# Notebook: an antibody Fv against a DUF6985 domain-containing protein

A glutamate stood out at this site: it sat in an exposed target loop, between a proline and a histidine, and the starting antibody met it with several hydrogen bonds. The target was a DUF6985 domain-containing protein from Bacillales. The binder was an antibody Fv, a VH paired with a VL. Structures and binding outcomes alike were computed, never measured.

Target sequence: MFGHEKLLALSIDAEFEDAQIIAYKFFFRNMNELLMNAEDEILKYYLEVIEEYRERLGEKFADKMAPVISNKEELSKLIEPKRLLFPMVFDERVRQVGLLLESTWEPEHGLAVKFEDEKIVEVGYQDIVL

Starting design, VH and VL: VH: DVQLVESGGGLVQPGGSRKLSCAASGFNFNDYSMHWVRQAPEKGLEWVAYIGINEEMKYYADTVKGRFTISRDNPKNTLFLQMTSLRSEDTAMYYCARSTSRELPFPGGMLVWGAGTTVTVSS VL: DIQLTQSPASLAVSLGQRVTISCRASESLRGKRHIYLQWYQQKPGQPPKLLIYAASKLASGVPARFSGSGSGTDFSLNIHPVEEDDIAMYFCQQDRKQPSTFGGGTKLEIK

Predicted structure:
């Protein structure tokens, strides 16, 4: 998936509840497919924002931190998955999972993928899942 | 409590040198980029320098490029501004400032500021 | 370098009125998913305080009577209703491109 083996931490928001257990079970049953979909959506996001990051970083740092890439293999060198978050939900009918990552192009705000019912609904900064 | 405390200001002659320090506490210093911003007496704000979480990522205002060096000592939670070839135009209150990092949903400026330290360049 | 031009340089208004402070950028500050424009308040004798980030989003603890708006080059800070606590200098700032820059500032006074 991300080109290297990583230890992912699990986080359960607040006290342990049935909804979070169900989200955990559904996520891990489909984990390979969901993480592959995450890679595809992260690449799409990166290609969308790369030019503004390169302009912001300037000529000196753009190629190092926000290189031009075209495939997921190249993307894997720019991101590092860190944590799966199973947040407490306000709507128990919706299973939520957050994948938290670090990125080379945005080290301060990081990167996250938000899932609802095993579908990706957002890619962005880590605050979308926290 | 999150706090930034500048020190090292004072009176210096033109052509002289001065090293400012900014002591950080109450947060993980390594997780934030840092800035120096100055304000001449009765004037507006001028951004001076930036250092990233990656210590090699540094930017300077044209007015100080080649004369000032920003650096950080992460184990000591300290930001520095080494100033050389000082001119009367460098007379100002110097603020250190911390980025927003993951405290805001977007990259968004400078959230935490120190009280500043004054550098006066006069003969 | 991106230049930010603020207007007016100063103004005085009565309590309860609306204030609009303008900031114009020499280049667009808009990205695909972000606008790189901040507003700061600086009360006399104090360091600056972040009010608005991403052109329109309030920083934590900032009263709702402050608001920001703007397009790619034209931005406004609005204060309504103006209170005595709002006597300060106001600065816009961009971080769309290095080097980061500030506007020249706007001084707000109460009549």
């Amino acid at each position: 998936m991300f080109g290297h083996e990583k230890l992912l931490a699990l986080s359960i928001d607040a006290e342990f509840e049935d909804a979070q257990i169900i989200a955990y079970k559904f996520f891990f049953r489909n984990m390979n497919e969901l993480l592959m979909n995450a890679e595809d959506e992260i690449l799409k996001y990166y290609l969308e924002v790369i030019e503004e990051y390169r302009e912001r970083l300037g000529e000196k740092f753009a190629d190092k931190m926000a290189p031009v890439i075209s495939n997921k293999e190249e993307l894997s060198k720019l991101i590092e998955p860190k944590r799966l978050l199973f947040p407490m939900v306000f709507d128990e009918r919706v299973r939520q999972v957050g994948l938290l990552l670090e990125s080379t192009w945005e080290p301060e705000h990081g990167l996250a993928v938000k899932f609802e019912d095993e579908k990706i609904v957002e890619v962005g900064y880590q605050d979308i899942v926290l | 409590d999150v706090q930034l405390v500048e020190s090292g200001g004072g009176l210096v002659q033109p052509g002289g040198s001065r090293k400012l320090s900014c002591a950080a506490s109450g947060f993980n210093f390594n997780d934030y980029s840092m800035h120096w911003v100055r304000q001449a007496p009765e004037k507006g704000l001028e951004w001076v320098a930036y250092i990233g979480i990656n210590e090699e990522m540094k930017y300077y205002a044209d007015t100080v490029k080649g004369r000032f060096t920003i650096s950080r000592d992460n184990p000591k939670n300290t930001l520095f501004l080494q100033m050389t070839s000082l001119r009367s135009e460098d007379t100002a209150m110097y603020y250190c400032a911390r980025s927003t990092s993951r405290e805001l949903p977007f990259p968004g400026g400078m959230l935490v500021w120190g009280a500043g330290t004054t550098v006066t360049v006069s003969s | 370098d991106i230049q930010l031009t603020q207007s007016p340089a100063s103004l005085a208004v009565s309590l309860g009125q609306r204030v609009t402070i303008s900031c114009r950028a020499s280049e667009s500050l808009r990205g695909k998913r972000h606008i790189y424009l901040q507003w700061y308040q600086q009360k006399p004798g104090q360091p600056p305080k972040l009010l608005i980030y991403a052109a329109s989003k309030l920083a934590s603890g900032v009263p709702a009577r402050f608001s920001g708006s703007g397009s790619g080059t034209d931005f406004s800070l609005n204060i309504h209703p103006v209170e005595e606590d709002d006597i300060a200098m106001y600065f816009c700032q961009q971080d769309r491109k290095q080097p980061s820059t500030f506007g020249g500032g706007t001084k707000l006074e109460i009549k």

Residues were numbered sequentially along each chain, not by an antibody scheme. The glutamate was target Glu108, flanked by Pro107 and His109. At the start, VH covered this loop and reached target Lys64, Leu57 and Phe61, while VL faced a helix bearing Glu48, Glu52, Glu55 and Arg56. Each step was tried on the best design so far, called the parent.

## Step 1: VH Y32I, Y59R and P105A

In the starting design, VH Tyr32 only grazed target Glu108. The side chain of VH Tyr59 hydrogen-bonded to the backbone of Leu57 and lay against Leu57 and Phe61. VH Pro105 touched Asp127.

There was reason to expect that the three substitutions together would make binding much weaker, so the parent was kept. The model gave no reliable placement on the target, leaving no new contacts to read. Charged Arg59 may have suited the Leu57 and Phe61 surface poorly, but the substitutions were not separated.

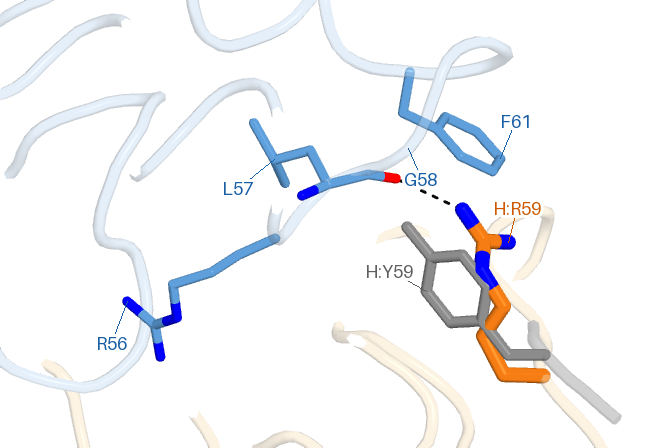
VH Y59R near target Arg56, Leu57, Gly58 and Phe61, with the old side chain gray, the new one orange and the target's residues blue. Dashes in these pictures mark polar contacts in a single prediction; the discussion ignores those that don't recur across predictions.

## Step 2: VH N54D

VH Asn54, in CDR-H2, came only lightly near target Lys64.

Engineered into the parent, N54D was predicted to tighten binding, and it was carried forward. Asp54 formed a salt bridge with Lys64, while VH Glu56 lost its own to the same lysine and VH Arg102 lost contact with Gln126. Opposite charges probably favored Asp54, though exchanging one salt bridge for another does not fully explain the gain.

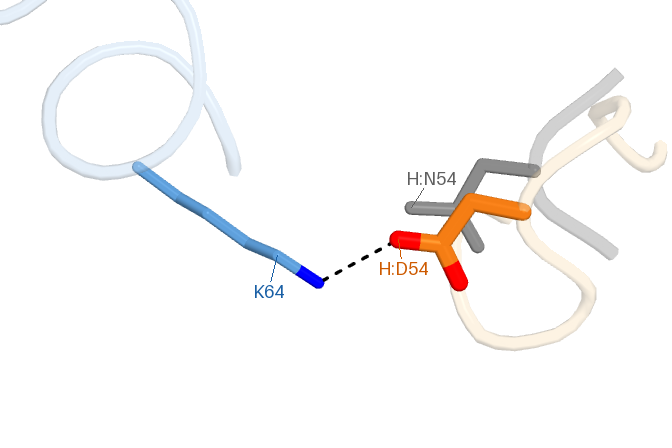
VH N54D beside target Lys64.

## Step 3: VH S101G, L104I and P105G

All three residues sat in CDR-H3. The backbone of VH Ser101 hydrogen-bonded to target His109, Leu104 brushed His109, and Pro105 lay against Asp127.

The trio was worth a look, because it was predicted to improve binding; all three substitutions joined the parent. Gly101 and Ile104 made only light contacts, with His109 and Asp127 respectively. Gly105 gained backbone-to-backbone hydrogen bonds with Gln126 and Asp127. Glycine's small size may have allowed that close approach, but the credit belongs to the trio.

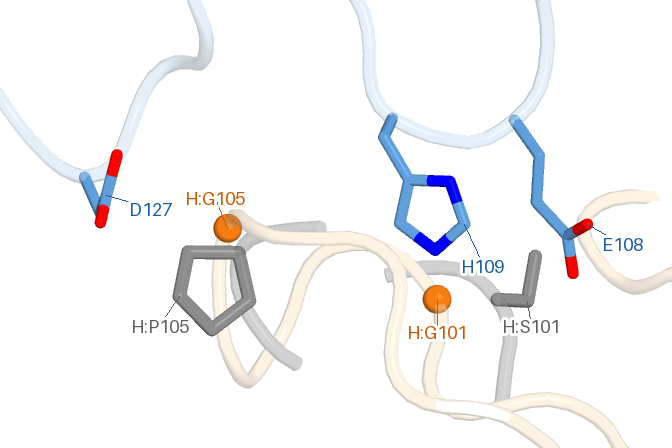
VH P105G and S101G near target Glu108, His109 and Asp127.

## Step 4: VH D31Y, R102Y and P107E

VH Asp31 skimmed target Glu108. VH Arg102 held a salt bridge with Glu102, its side chain hydrogen-bonded to the backbone of Pro107 and Glu108, and it lay against Glu108 and His109. VH Pro107 rested on His109 and Tyr125.

The predicted outcome for engagement of the target was a large loss, and the parent stood. Tyr31 still skimmed Glu108, Tyr102 made only light contacts, and Glu107 kept His109 but not Tyr125. The hydrogen bond from VH Thr100 to His109 and both Gly105 backbone bonds also disappeared. Neutral Tyr102 could not replace arginine's salt bridge, a likely part of the cost.

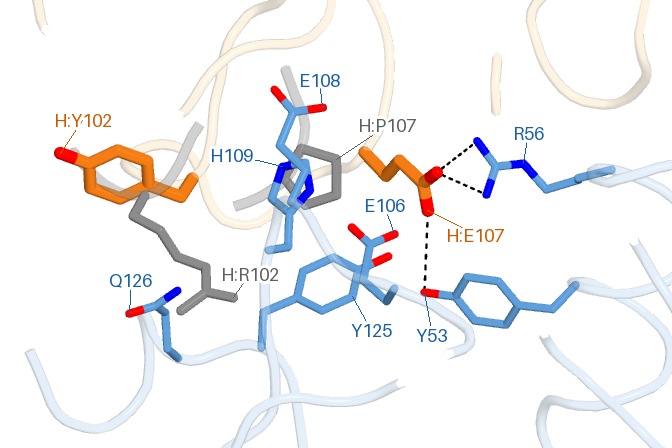
VH R102Y and P107E near target Tyr53, Arg56, Glu106, Glu108, His109, Tyr125 and Gln126.

## Step 5: VH Y59W and F106L, VL Y36K

VH Tyr59 still engaged target Leu57 and Phe61, and VH Phe106 touched Tyr125 and Asp127. VL Tyr36 hydrogen-bonded to Glu52 and lay against Glu52 and Arg56.

There was reason to expect weaker binding from this combination, which was not kept. Trp59 met Gly58 instead, while Leu106 kept both of its contacts. Lys36 formed a salt bridge with Glu52 but sat close to Arg56. That like-charge proximity may have offset the new attraction; the separate contributions remain unknown.

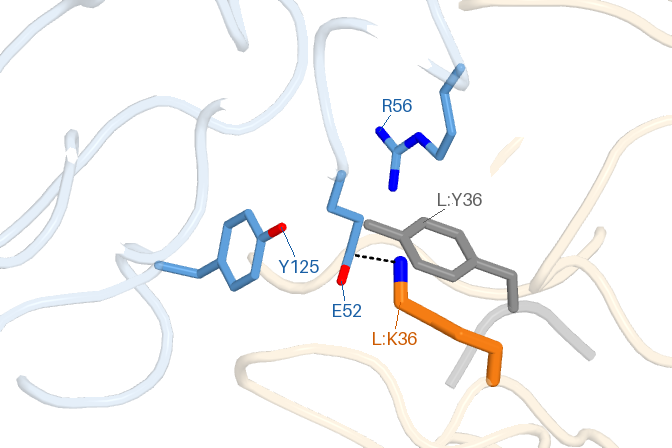
VL Y36K near target Glu52, Arg56 and Tyr125.

## Step 6: VH G101P

VH Gly101 lay near target His109 with little direct contact.

Engineered into the parent, G101P was predicted to preserve binding at about the same strength, so the parent was unchanged. Pro101 also stayed only lightly near His109. VH Arg102 gained a hydrogen bond to Gln126, but both Gly105 backbone bonds and the contact between Phe106 and Asp127 were lost. The contacts do not explain why those losses cost so little.

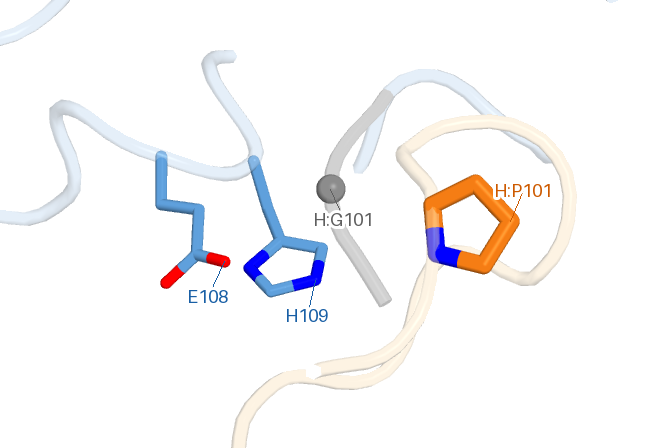
VH G101P near target Glu108 and His109.

## Step 7: VH Y32K, S33R and G101R

VH Tyr32 grazed target Glu108, whereas VH Ser33 hydrogen-bonded to it through both backbone and side chain. VH Gly101 was lightly placed near His109.

The triple substitution was worth a look, because it was predicted to impair binding severely; the parent remained. The binder shifted on the target. Lys32 had no lasting contact, VH Arg33 lay against Pro107, and Arg101 formed a salt bridge with Glu102. Replacing small Ser33 with bulky arginine may have disturbed the fit at Glu108, although three changes came together.

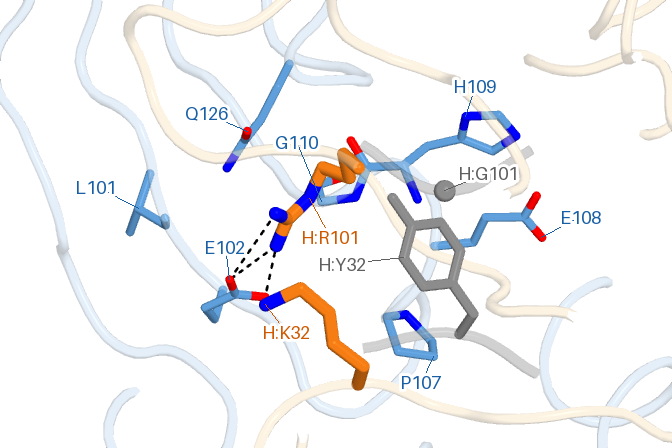
VH G101R and Y32K near target Leu101, Glu102, Pro107, Glu108, His109, Gly110 and Gln126.

## Step 8: VH R102K

VH Arg102 still joined its salt bridge with target Glu102 to side-chain hydrogen bonds with the backbone of Pro107 and Glu108.

The predicted outcome of R102K for engagement of the target was a plain loss, and arginine was retained. Lys102 kept the salt bridge and its contact with His109, but lost the hydrogen bonds to the loop backbone. Both side chains are positive, so charge alone was probably not enough; arginine's larger polar group offers more hydrogen-bonding options.

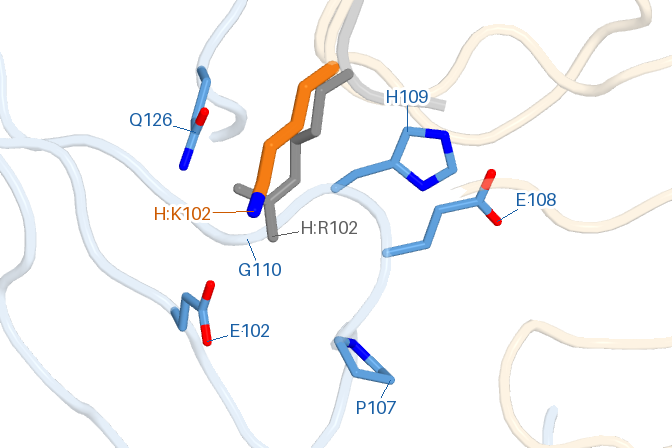
VH R102K near target Glu102, Pro107, Glu108, His109, Gly110 and Gln126.

## Step 9: VH S33E

VH Ser33 met target Glu108 with hydrogen bonds from its backbone and side chain.

There was reason to expect that S33E would make binding much weaker, so serine stayed in the parent. Glu33 kept the backbone hydrogen bond and lay against Glu108, but its side chain was close to both Glu106 and Glu108. Repulsion between negative charges is the likeliest reason for the loss.

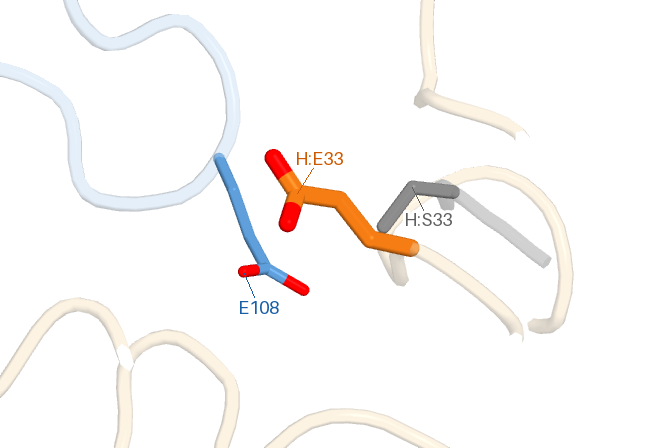
VH S33E near target Glu108.

## Step 10: VH I104S

VH Ile104, carried since Step 3, had only a slight contact with target Asp127.

Engineered into the parent, I104S was predicted to leave binding about the same, and isoleucine was kept. Ser104 lay lightly near His109. VH Arg102 gained contact with Gln126, while Thr100 lost its hydrogen bond to His109 and Gly105 lost both backbone bonds. The slight contact at position 104 may explain why its polarity mattered little, but not why the other losses were tolerated.

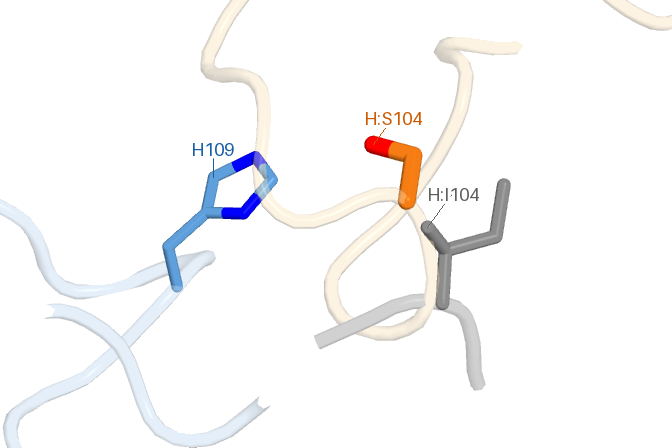
VH I104S near target His109.

## Step 11: VH Y32L

VH Tyr32 grazed target Glu108 without a defined bond.

Y32L was worth a look, because it was predicted not to move binding appreciably; the parent was unchanged. Leu32 likewise skimmed Glu108. VL Lys97 gained a salt bridge with Glu55, while VH Tyr59 lost its contacts with Leu57 and Phe61. With so little contact at position 32, losing the aromatic ring probably mattered little.

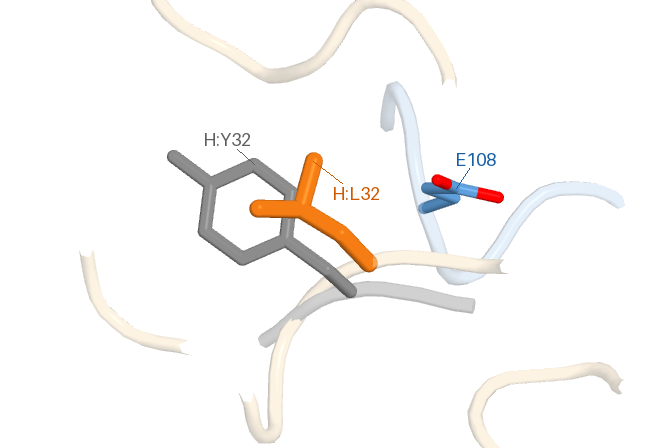
VH Y32L near target Glu108.

## Step 12: VH S99Y

VH Ser99, in CDR-H3, hydrogen-bonded to target Glu108.

The predicted outcome of S99Y for engagement of the target was a large loss, and serine was retained. No dependable arrangement of the complex emerged, so Tyr99 could not be assigned contacts. Tyrosine's much greater size may have been too much for this close-fitting spot.

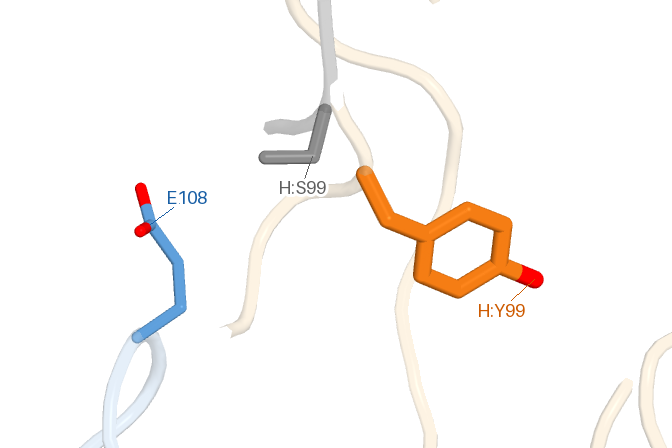
VH S99Y near target Glu108.

## Step 13: VH Y32R, VL H34F and D95H

VH Tyr32 grazed target Glu108. VL His34 lightly touched Glu52 and Tyr125, and the backbone of VL Asp95 hydrogen-bonded to Arg56.

There was reason to expect much weaker binding from the combination, and the parent was kept. Arg32 still only grazed Glu108, Phe34 lay against Tyr125, and His95 retained just a light contact with Arg56. Removing Asp95's negative charge near Arg56 may have hurt, but no single substitution can be blamed.

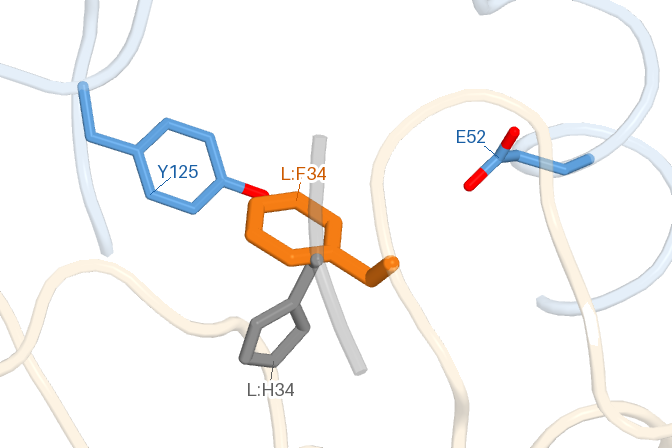
VL H34F near target Glu52 and Tyr125.

## Step 14: VH R102G and P107I, VL Y36F

VH Arg102 bridged target Glu102 and the Glu108 loop, VH Pro107 touched His109 and Tyr125, and VL Tyr36 hydrogen-bonded to Glu52.

Engineered into the parent, the three substitutions were predicted to loosen binding greatly, and none was kept. Gly102 made a backbone-to-backbone hydrogen bond with Glu108 but lost the salt bridge. Ile107 kept both of its contacts, while Phe36 touched Arg56 without the bond to Glu52. Losing arginine's charged side chain was probably costly, though the effects were not separated.

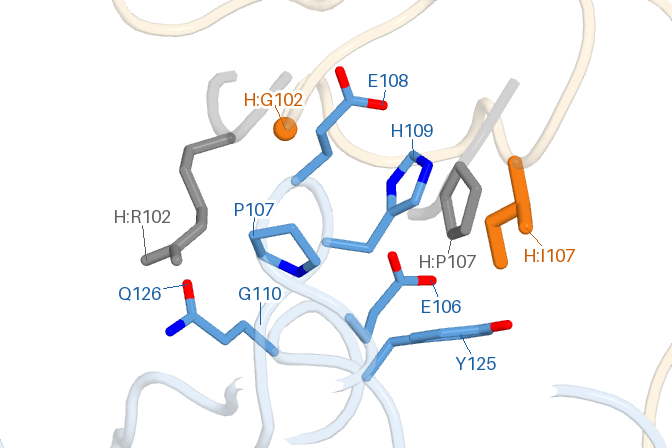
VH R102G and P107I near target Glu106, Pro107, Glu108, His109, Gly110, Tyr125 and Gln126.

## Step 15: VH F106P

VH Phe106, in CDR-H3, lay against target Tyr125 and Asp127.

F106P was worth a look, because it was predicted to improve binding, and it was carried forward. Pro106 kept Tyr125 but lost Asp127. VH Arg102 gained a backbone hydrogen bond to Gln126, and the backbone of Gly105 gained one to His109. The salt bridge between Asp54 and Lys64 and the hydrogen bond from Thr100 to His109 were lost. Proline's smaller size may have let the loop settle differently, but the mixed contacts do not settle the reason.

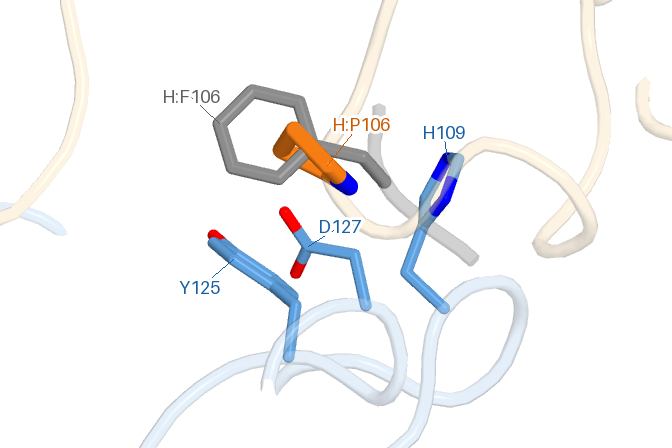
VH F106P near target His109, Tyr125 and Asp127.

## The final design

The overall best was the design from Step 15, carrying N54D, S101G, L104I, P105G and F106P, all in VH. Its binding was predicted to be much stronger than the starting design's.

Final design, VH and VL: VH: DVQLVESGGGLVQPGGSRKLSCAASGFNFNDYSMHWVRQAPEKGLEWVAYIGIDEEMKYYADTVKGRFTISRDNPKNTLFLQMTSLRSEDTAMYYCARSTGREIGPPGGMLVWGAGTTVTVSS VL: DIQLTQSPASLAVSLGQRVTISCRASESLRGKRHIYLQWYQQKPGQPPKLLIYAASKLASGVPARFSGSGSGTDFSLNIHPVEEDDIAMYFCQQDRKQPSTFGGGTKLEIK

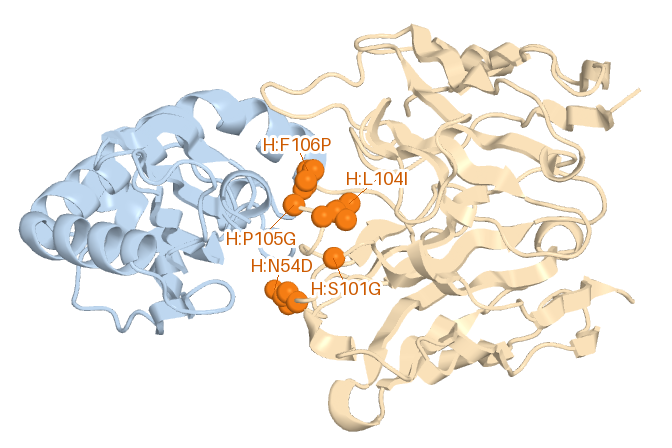
The whole final complex, with the target pale blue, the binder pale orange and the side chains that differ from the start shown as orange spheres.

## What this target wants from a binder

The predictions favor small, polar VH residues against target Glu108. Ser33 and Ser99 fill that role; glutamate at 33 and tyrosine at 99 were each predicted to be very costly alone. Arginine at VH 102 is favored for joining Glu102 to the loop backbone, since even lysine was predicted to be worse.

Around CDR-H3, the predictions favor proline at 106 beside Tyr125. Glycine at 105 suits close backbone contact, although its benefit was seen only alongside two other substitutions. Positions 101 and 104 look more forgiving: proline and serine, respectively, changed little. VH 32 accepted leucine, while its other replacements were tested only in losing combinations.

Aspartate at VH 54 was favored when introduced, yet its salt bridge with Lys64 was absent from the final model, so that contact should not be treated as essential. Tyrosine at VH 59 and VL 36 remains a sensible choice, with the caution that their replacements were never tested alone.

On VL, Lys32, Arg33, Arg96 and Lys97 face the target's acidic helix, where positive charge makes chemical sense, but none of them was varied. The clearest things to avoid are negative charge or bulk close to Glu108 and the loss of arginine at VH 102.